An exposed stretch of methionine, leucine and phenylalanine side chains, bordered by both acids and bases, poses a mixed chemical problem: a binder meets oily surface and charges of either sign within a few helical turns. This is the site on the co-chaperone protein HscB homolog from Gammaproteobacteria, addressed here by a 76-residue minibinder.

Target sequence: MYFDFSQNYFEVFQLATDYVIDRAALSDNYQQLQSQYHPDRFVNNSEQDKRLAMQITSYINEGHKILHDDQMRARYLLELAEVAFDAEKDTTQDMDFLLSQMALREAIDEVDKDPDPLTALDDLMIKAAEQKKQLSATFQCSYANQEWAQAKEAVLKLQFFKRLQHQISSKQEALEDELL

Starting binder: MKEEVKKFIKEAEKFVDKDPDDREIILALAKIISKSDLSEERKEKLFKRMKKFLKRILKRKKKEEKKEKRKKKKKQ

A model of the two together, with the target as the first chain:
Amino acid sequence: MYFDFSQNYFEVFQLATDYVIDRAALSDNYQQLQSQYHPDRFVNNSEQDKRLAMQITSYINEGHKILHDDQMRARYLLELAEVAFDAEKDTTQDMDFLLSQMALREAIDEVDKDPDPLTALDDLMIKAAEQKKQLSATFQCSYANQEWAQAKEAVLKLQFFKRLQHQISSKQEALEDELL
Amino acid sequence: MKEEVKKFIKEAEKFVDKDPDDREIILALAKIISKSDLSEERKEKLFKRMKKFLKRILKRKKKEEKKEKRKKKKKQ
């Protein structure tokens, strides 16, 4: 039993090292690797094989987690390019962006006053997805041109949309439950 | 203005711990305002906007705390 731990996560899943990925290929390759290396397949093997199977499975699971998420994948691409992040020092300084994020979160709270709150939330999700799409395009362009400061700023902003979309989905679920 | 912003940040830090998105927005904006060369009028408008946002967060937190206390009493 062998596995090349010098591979980056894109190589593990047989993907090009790029922001845009084939998600079906990621899922299929993940399932295939899990079936091949799951520790349960090595219960009767040597202790060395069991420990290696656990290491491989942990590596595969971490890789899938990072590549599946748009923000984590973007961050990982920058780390592969040797662009480091400092969580305490790397915050967006874009006041207009932060004010827009604040306004979007207030709009979520205000849907209860709308005559059709579920439609209002759908509209907010469409708006959030459109802005996230533009930001993802900015990352892809900046990353391709090795404009690391701009690419890094895009990654910091992508985290806000990941959280915003989760908040909209949670509100949708809560309102749907109340209607039943 | 600087003292008002410091007081506002202290209040936000007490209650925003459990909503990292809201906390990050408030703290980042407060940092930008305190370091900015914006006019006192513009800073005051932004501070009013942030204060309204914080009040909304605090109201939501009080409702959540009240629900948690009622759940604990029912278990006893």
């Amino acid at each position: 039993m062998y596995f090349d731990f010098s591979q980056n996560y894109f190589e593990v899943f047989q993907l090009a090292t790029d922001y845009v990925i084939d998600r079906a290929a990621l899922s299929d390759n993940y399932q295939q690797l899990q079936s091949q290396y799951h520790p349960d397949r090595f219960v009767n093997n040597s202790e060395q094989d069991k420990r290696l199977a656990m290491q491989i499975t942990s590596y595969i699971n971490e890789g899938h987690k990072i590549l599946h998420d748009d923000q984590m994948r973007a961050r990982y691409l920058l780390e592969l390019a040797e662009v480091a992040f400092d969580a305490e020092k790397d915050t967006t300084q874009d006041m207009d962006f932060l004010l827009s994020q604040m306004a979007l979160r207030e709009a979520i709270d205000e849907v209860d006053k709308d005559p059709d709150p579920l439609t209002a939330l759908d509209d907010l999700m469409i708006k959030a997805a459109e802005q996230k799409k533009q930001l993802s395009a900015t990352f892809q362009c900046s990353y391709a041109n090795q404009e690391w400061a701009q690419a890094k700023e895009a990654v910091l902003k992508l985290q806000f949309f990941k959280r915003l979309q989760h908040q909209i989905s949670s509100k949708q679920e809560a309102l749907e439950d109340e209607l039943l | 203005m600087k003292e008002e912003v410091k007081k506002f940040i202290k209040e936000a830090e007490k209650f925003v711990d459990k909503d990292p998105d809201d906390r990050e927005i408030i703290l980042a904006l407060a940092k930008i305002i305190s370091k900015s060369d914006l006019s006192e009028e513009r800073k005051e408008k932004l501070f009013k906007r942030m204060k309204k946002f914080l009040k909304r967060i605090l109201k939501r937190k009080k409702k959540e705390e009240k629900k948690e206390k009622r759940k604990k009493k029912k278990k006893q």

Every structure here is a prediction, and every effect on binding comes from a calculation on the interface, with no experiment behind it.

The binder lays helices 2 and 3 across the site. Below, residues numbered up to 76 are the binder's, and those from 89 upward are the target's. Each design is built from and compared with the reference, the best design so far, which is initially the starting binder.

## Design 1

With I25E in helix 2 and F53Y and R56Y in helix 3, the binder is far less likely to bind, by the model. In the reference, Ile25 and Phe53 both cover the target's Met102, while Arg56 pairs with Glu110. The variant has no reliable placement, so the cost of burying a carboxylate at position 25 is only one possible explanation.

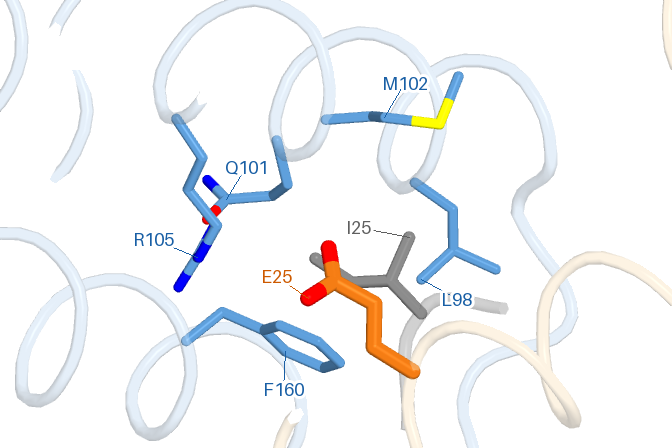
I25E laid onto the reference pose near Met102, Arg105 and Phe160, with the old side chain gray, the new one orange and target residues blue. Throughout, dashed lines are the polar contacts of just the one model drawn; only those that persist from model to model count as bonds in the text.

## Design 2

D21N and I32A, both in helix 2, leave the predicted chance of binding about the same. Asn21 replaces a salt bridge to the target's Arg105 with a hydrogen bond, and Ala32 only grazes Gln93 and Met95, where isoleucine rests. Neither the charge nor the bulk seems essential, but a tie leaves the reference in place.

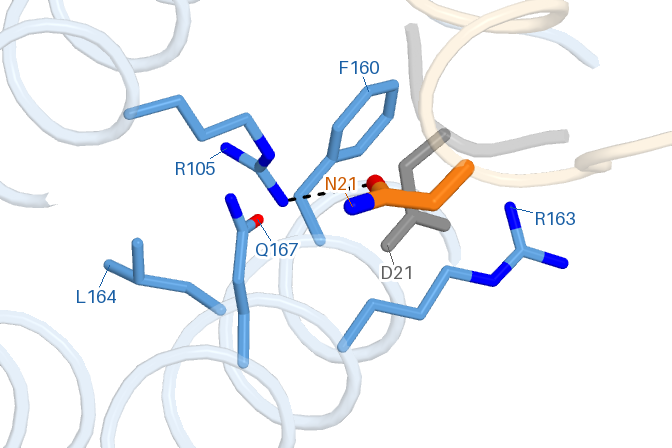
D21N beside the target's Arg105, Arg163 and Gln167.

## Design 3

Combining I32W, F53N and R56A makes binding much less likely in the model. Trp32 keeps the target's Met95 but loses Gln93. Asn53 hydrogen-bonds to Glu106 but leaves Arg105, and Ala56 gives up the Glu110 salt bridge, which the binder's Lys52 takes over. Ile25 and Leu46 also lose nonpolar contacts, suggesting that the new polar links cannot repay looser packing.

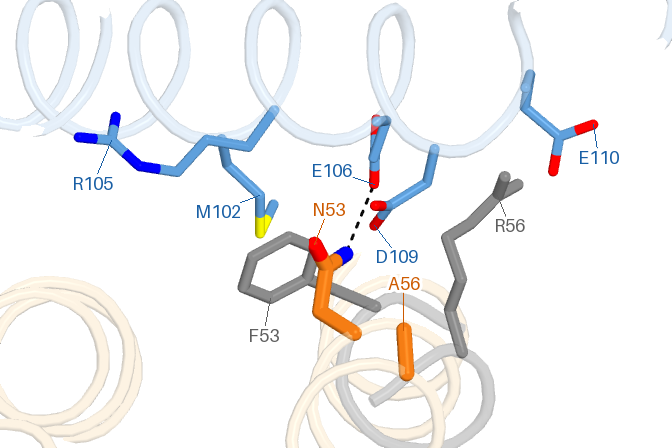
F53N and R56A facing the target's Met102, Glu106 and Glu110.

## Design 4

Helix 2 takes P20L, A28F and L29V, and the computed likelihood of binding falls sharply. Position 20 stays marginal. Phe28 extends beyond alanine's partner, the target's Leu98, to Gln93 and Met95, while Val29 withdraws from Met95, Leu98 and most of Leu99. The ring may be too bulky, or valine may suit the helix poorly.

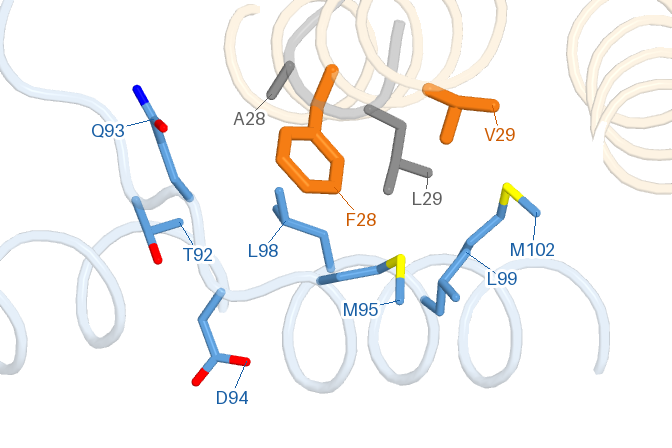
A28F and L29V near the target's Gln93, Met95, Leu98 and Leu99.

## Design 5

After E24L and I32A, the model rates binding about as likely as before. Leu24 still lies against the target's Phe160 but cannot pair with Arg163, and Ala32 retains only Met95. Although Ile25 also slips from Gln101 and Met102, the interface appears to tolerate these losses.

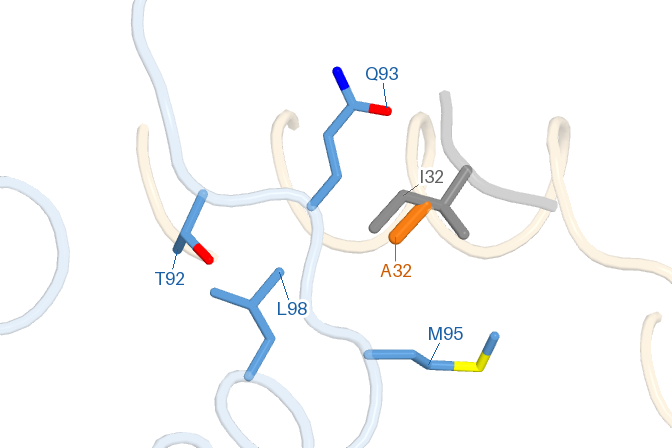
I32A beside the target's Gln93 and Met95.

## Design 6

P20E in helix 2, with R49E and R60Q in helix 3, makes little difference to the predicted odds of binding. Glu20 finds no lasting partner. The arginines' salt bridges to the target's Glu106 and Asp109 disappear, and Glu49 merely brushes Met102. Such pairs may be worth little because water competes for exposed charges.

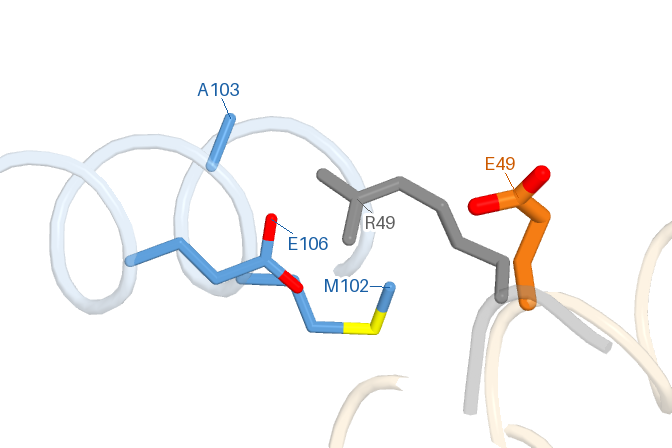
R49E near the target's Met102 and Glu106.

## Design 7

I25K, A28M and L29Y give a design that is far less likely to bind, by the model. The original helix 2 residues together cover the target's Met95, Leu98, Met102 and Phe160. No dependable pose emerges for their replacements. Crowding is plausible, as is repulsion between Lys25 and the target's Arg105.

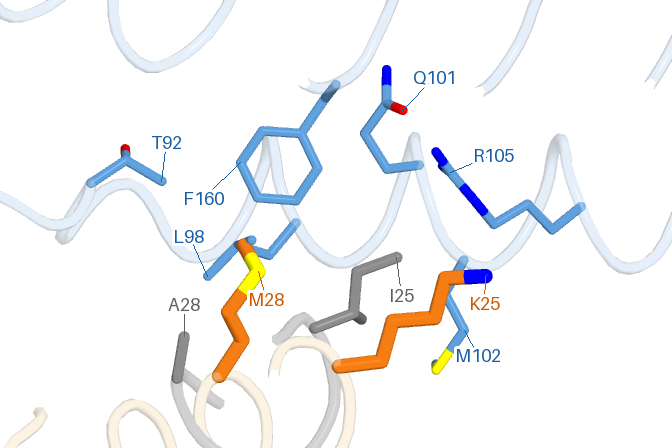
I25K and A28M laid onto the reference pose by the target's Leu98, Met102 and Arg105.

## Design 8

When helix 3 carries L46D, F53Y and R60E, modelled binding becomes much less likely. Tyr53 keeps phenylalanine's partners, but Asp46 all but abandons the target's Met95 and Leu99, and Glu60 cannot pair with Asp109. A short, charged side chain facing oily surface is a reasonable suspect, though it is not tested alone.

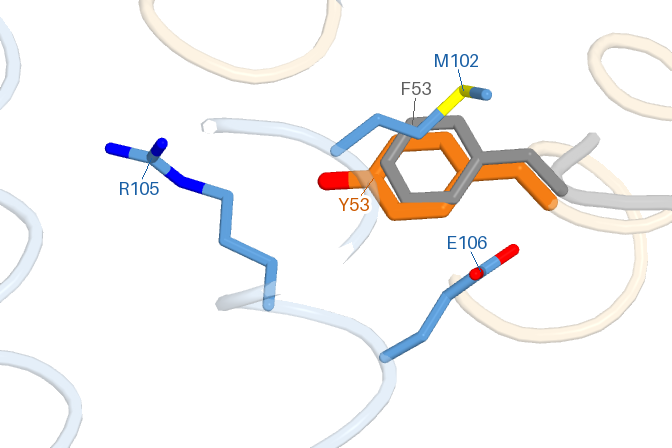
F53Y against the target's Met102, Arg105 and Glu106.

## Design 9

Pairing I25S with R49L greatly lowers the computed chance of binding. Serine lacks the hydrocarbon that Ile25 sets between the target's Met102 and Phe160, and leucine cannot bridge to Glu106. The new pose is uncertain, but since design 6 tolerates losing Arg49, suspicion falls mainly on Ser25.

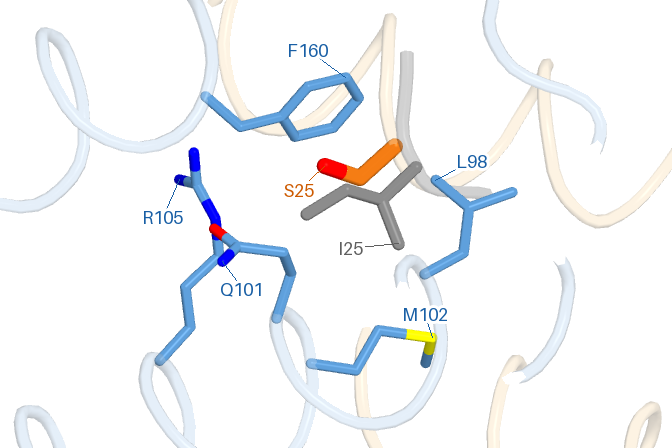
I25S among the target's Gln101, Met102, Arg105 and Phe160.

## Design 10

A28F returns alongside L46M, and the model finds the binder less likely to bind. Phe28 adds the target's Thr91 and Phe160 to its Leu98 contact, while Met46 holds Met95 but loses Leu99. The binder's Arg56 also ends up near the like-charged Lys113. Added contact in one place may disturb the fit elsewhere.

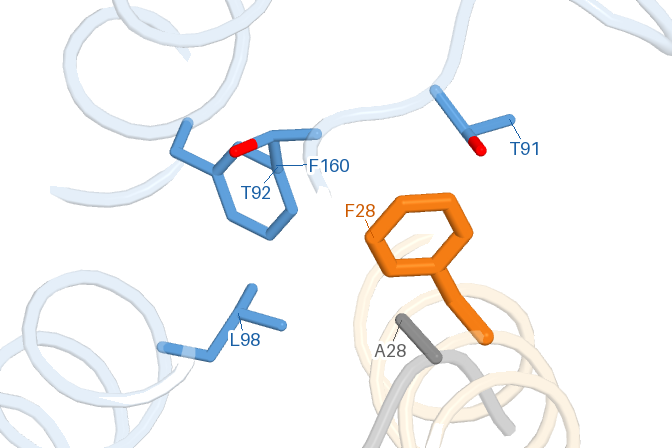
A28F near the target's Thr91, Leu98 and Phe160.

## Design 11

A28L and the loop change L38G reduce the predicted likelihood of binding. Leu28 meets the target's Leu98 just as alanine does, but Gly38 loses Met95, and Ile25 comes away from Met102. Glycine may both uncover nonpolar surface and loosen the loop. The starting binder remains the reference.

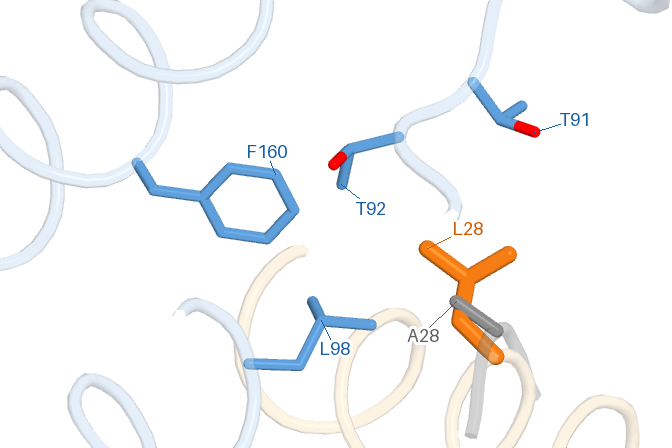
A28L beside the target's Thr91 and Leu98.

## Design 12

With D22H in helix 2 and R60V in helix 3, the binder is more likely to bind, by the model. His22 settles against the target's Arg105, which aspartate hardly reaches, and Val60 trades a salt bridge for simple contact with Asp109. Elsewhere, Asp21 gains a hydrogen bond to Gln167 and Lys67 pairs with Glu178, so improved overall seating may contribute. Both changes carry forward in the new reference.

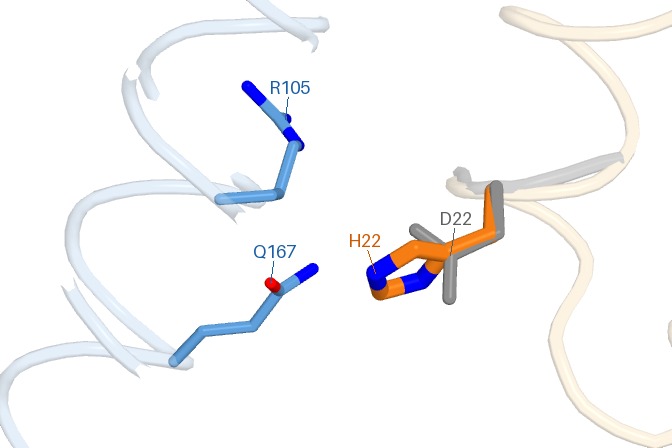
D22H by the target's Arg105 and Gln167.

## Design 13

L29G and K35E in helix 2, plus L38Y in the loop, raise the modelled chance of binding. Gly29 surrenders most of leucine's contact with the target's Met95, Leu98 and Leu99, Tyr38 only skims Met95, and position 35 stays off the interface. Ala28 gains contact with Leu98 relative to the reference, while His22 leaves Arg105. These contacts do not explain the improvement. This design becomes the reference, with all three changes kept.

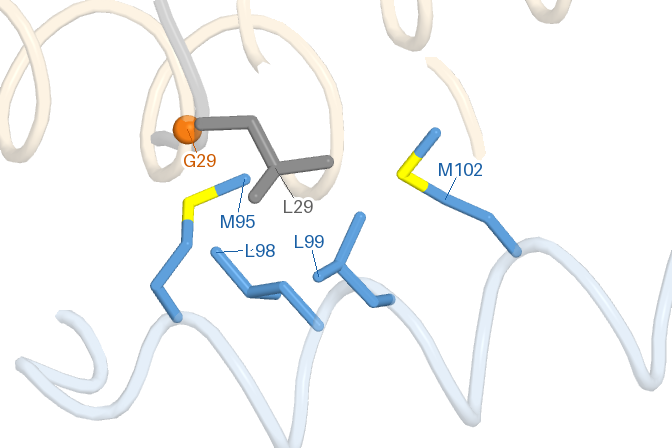
L29G opposite the target's Met95, Leu98 and Leu99.

## Design 14

A28Q with F53I is much less likely to bind, according to the model. Gln28 adds a hydrogen bond to the target's Thr92 backbone, but Ile53 keeps only Met102, losing Arg105 and Glu106, and Arg49 leaves Met102. A branched side chain probably cannot span the surface that a flat ring covers, although glutamine may share the blame.

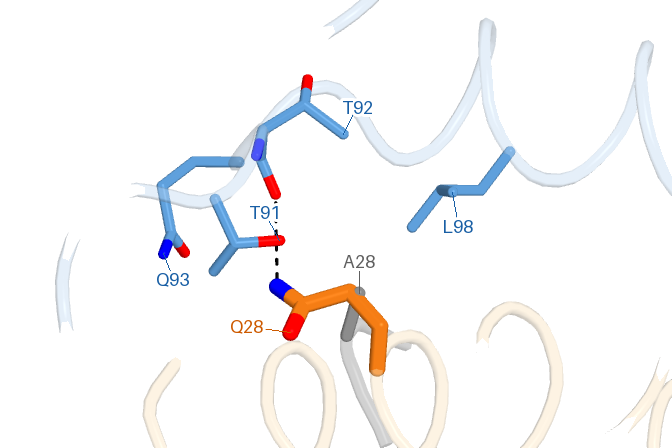
A28Q near the target's Thr91, Thr92 and Leu98.

## Design 15

The neighboring helix 3 changes R49Y and M50N make binding less likely in the model. Tyr49 lies against the target's Leu99 and Met102 but forfeits the Glu106 salt bridge, while Asn50 largely lets go of Met102. Given design 6, the loss of methionine's nonpolar contact seems the likelier cost.

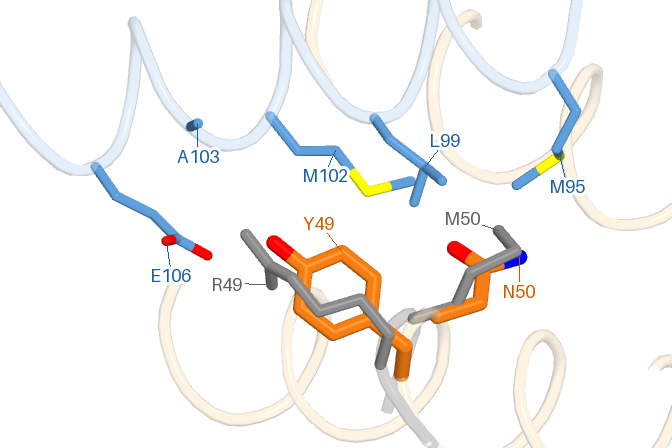
R49Y and M50N by the target's Leu99, Met102 and Glu106.

## Design 16

Under E24A and I32W, the predicted odds of binding drop steeply. Ala24 keeps the target's Phe160 but loses Arg163, Trp32 adds a hydrogen bond to the Gln93 backbone, and Asp21 parts from Gln167. Design 5 manages without the Arg163 bridge, so tryptophan's bulk or alanine's small size may matter more than the missing charge.

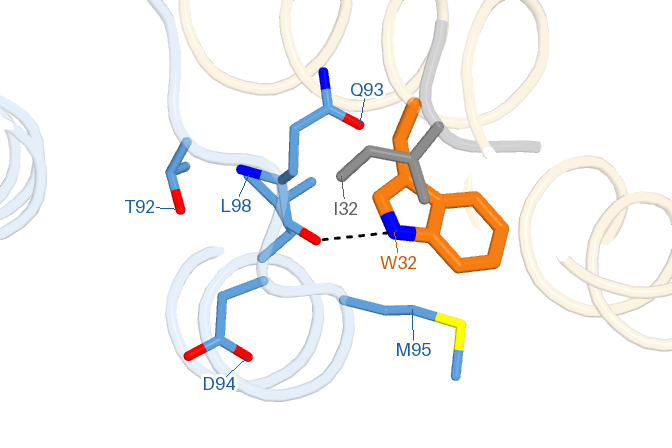
I32W beside the target's Gln93 and Met95.

## Design 17

D21Q and I25E leave the binder about as likely to bind as the reference, by the model. Gln21 exchanges its salt bridge to the target's Arg105 for a backbone hydrogen bond. Glu25 takes up that bridge while lying against Leu98, Met102 and Phe160. Pairing may offset the cost of burying its charge; design 1 has the same glutamate, but with different companions and background. Neither change is kept.

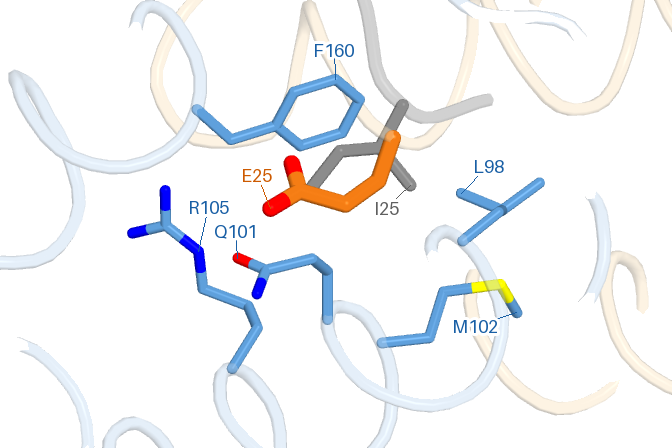
I25E among the target's Leu98, Met102, Arg105 and Phe160.

## Design 18

A28L and V60Q bring no clear shift in the computed likelihood of binding. Leu28 retains the target's Leu98 but not Thr91, and Gln60 meets Asp109 as valine does. Leucine is thus tolerated at 28 here, hinting that design 11 suffers from Gly38 or from its different background. The reference stands.

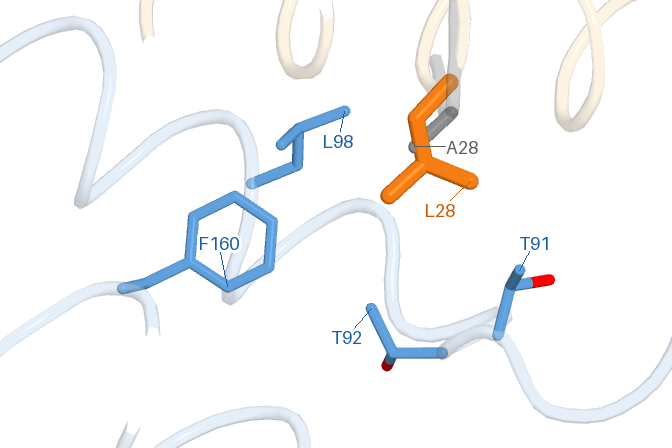
A28L near the target's Thr91, Leu98 and Phe160.

## The final design

Design 13 is the best overall. It carries D22H, L29G, K35E, L38Y and R60V, has a confidently predicted interface, and is far more likely to bind than the start, by the model.

Final binder: MKEEVKKFIKEAEKFVDKDPDHREIILAGAKIISESDYSEERKEKLFKRMKKFLKRILKVKKKEEKKEKRKKKKKQ

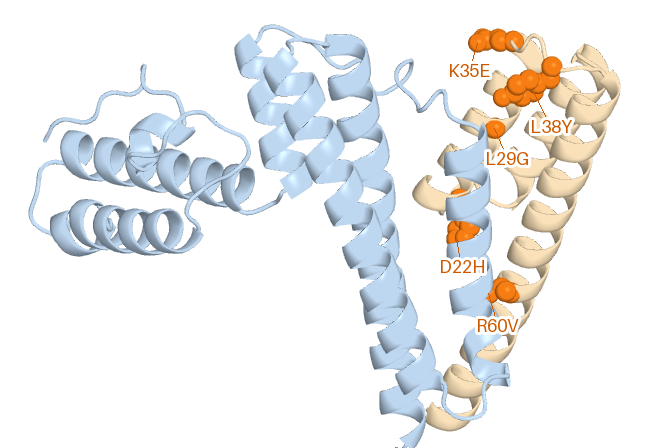
The whole final complex, with the target pale blue, the binder pale orange and side chains that differ from the start as orange spheres.

The predictions favor nonpolar cover for the target's Met95, Leu99, Met102 and Phe160, supplied by the binder's Ile25, Leu46, Met50 and the ring of Phe53. Glutamate can serve at 25 in a setting where it pairs with Arg105. Modest side chains suit 28 and 32, and position 29 can be as small as glycine. Around this center, the binder's Asp21 and Glu24 face the target's arginines, and Arg49 and Arg56 face Glu106, though several such bridges appear dispensable. His22 and Val60 are favored as a pair.

Because changes always come in groups, the cautions are inferences: the predictions lean against phenylalanine at 28, tryptophan at 32, serine or lysine at 25, short polar residues at 46 and 50, and replacing Phe53. Above all, they favor keeping the nonpolar center fitted over adding a hydrogen bond at its expense.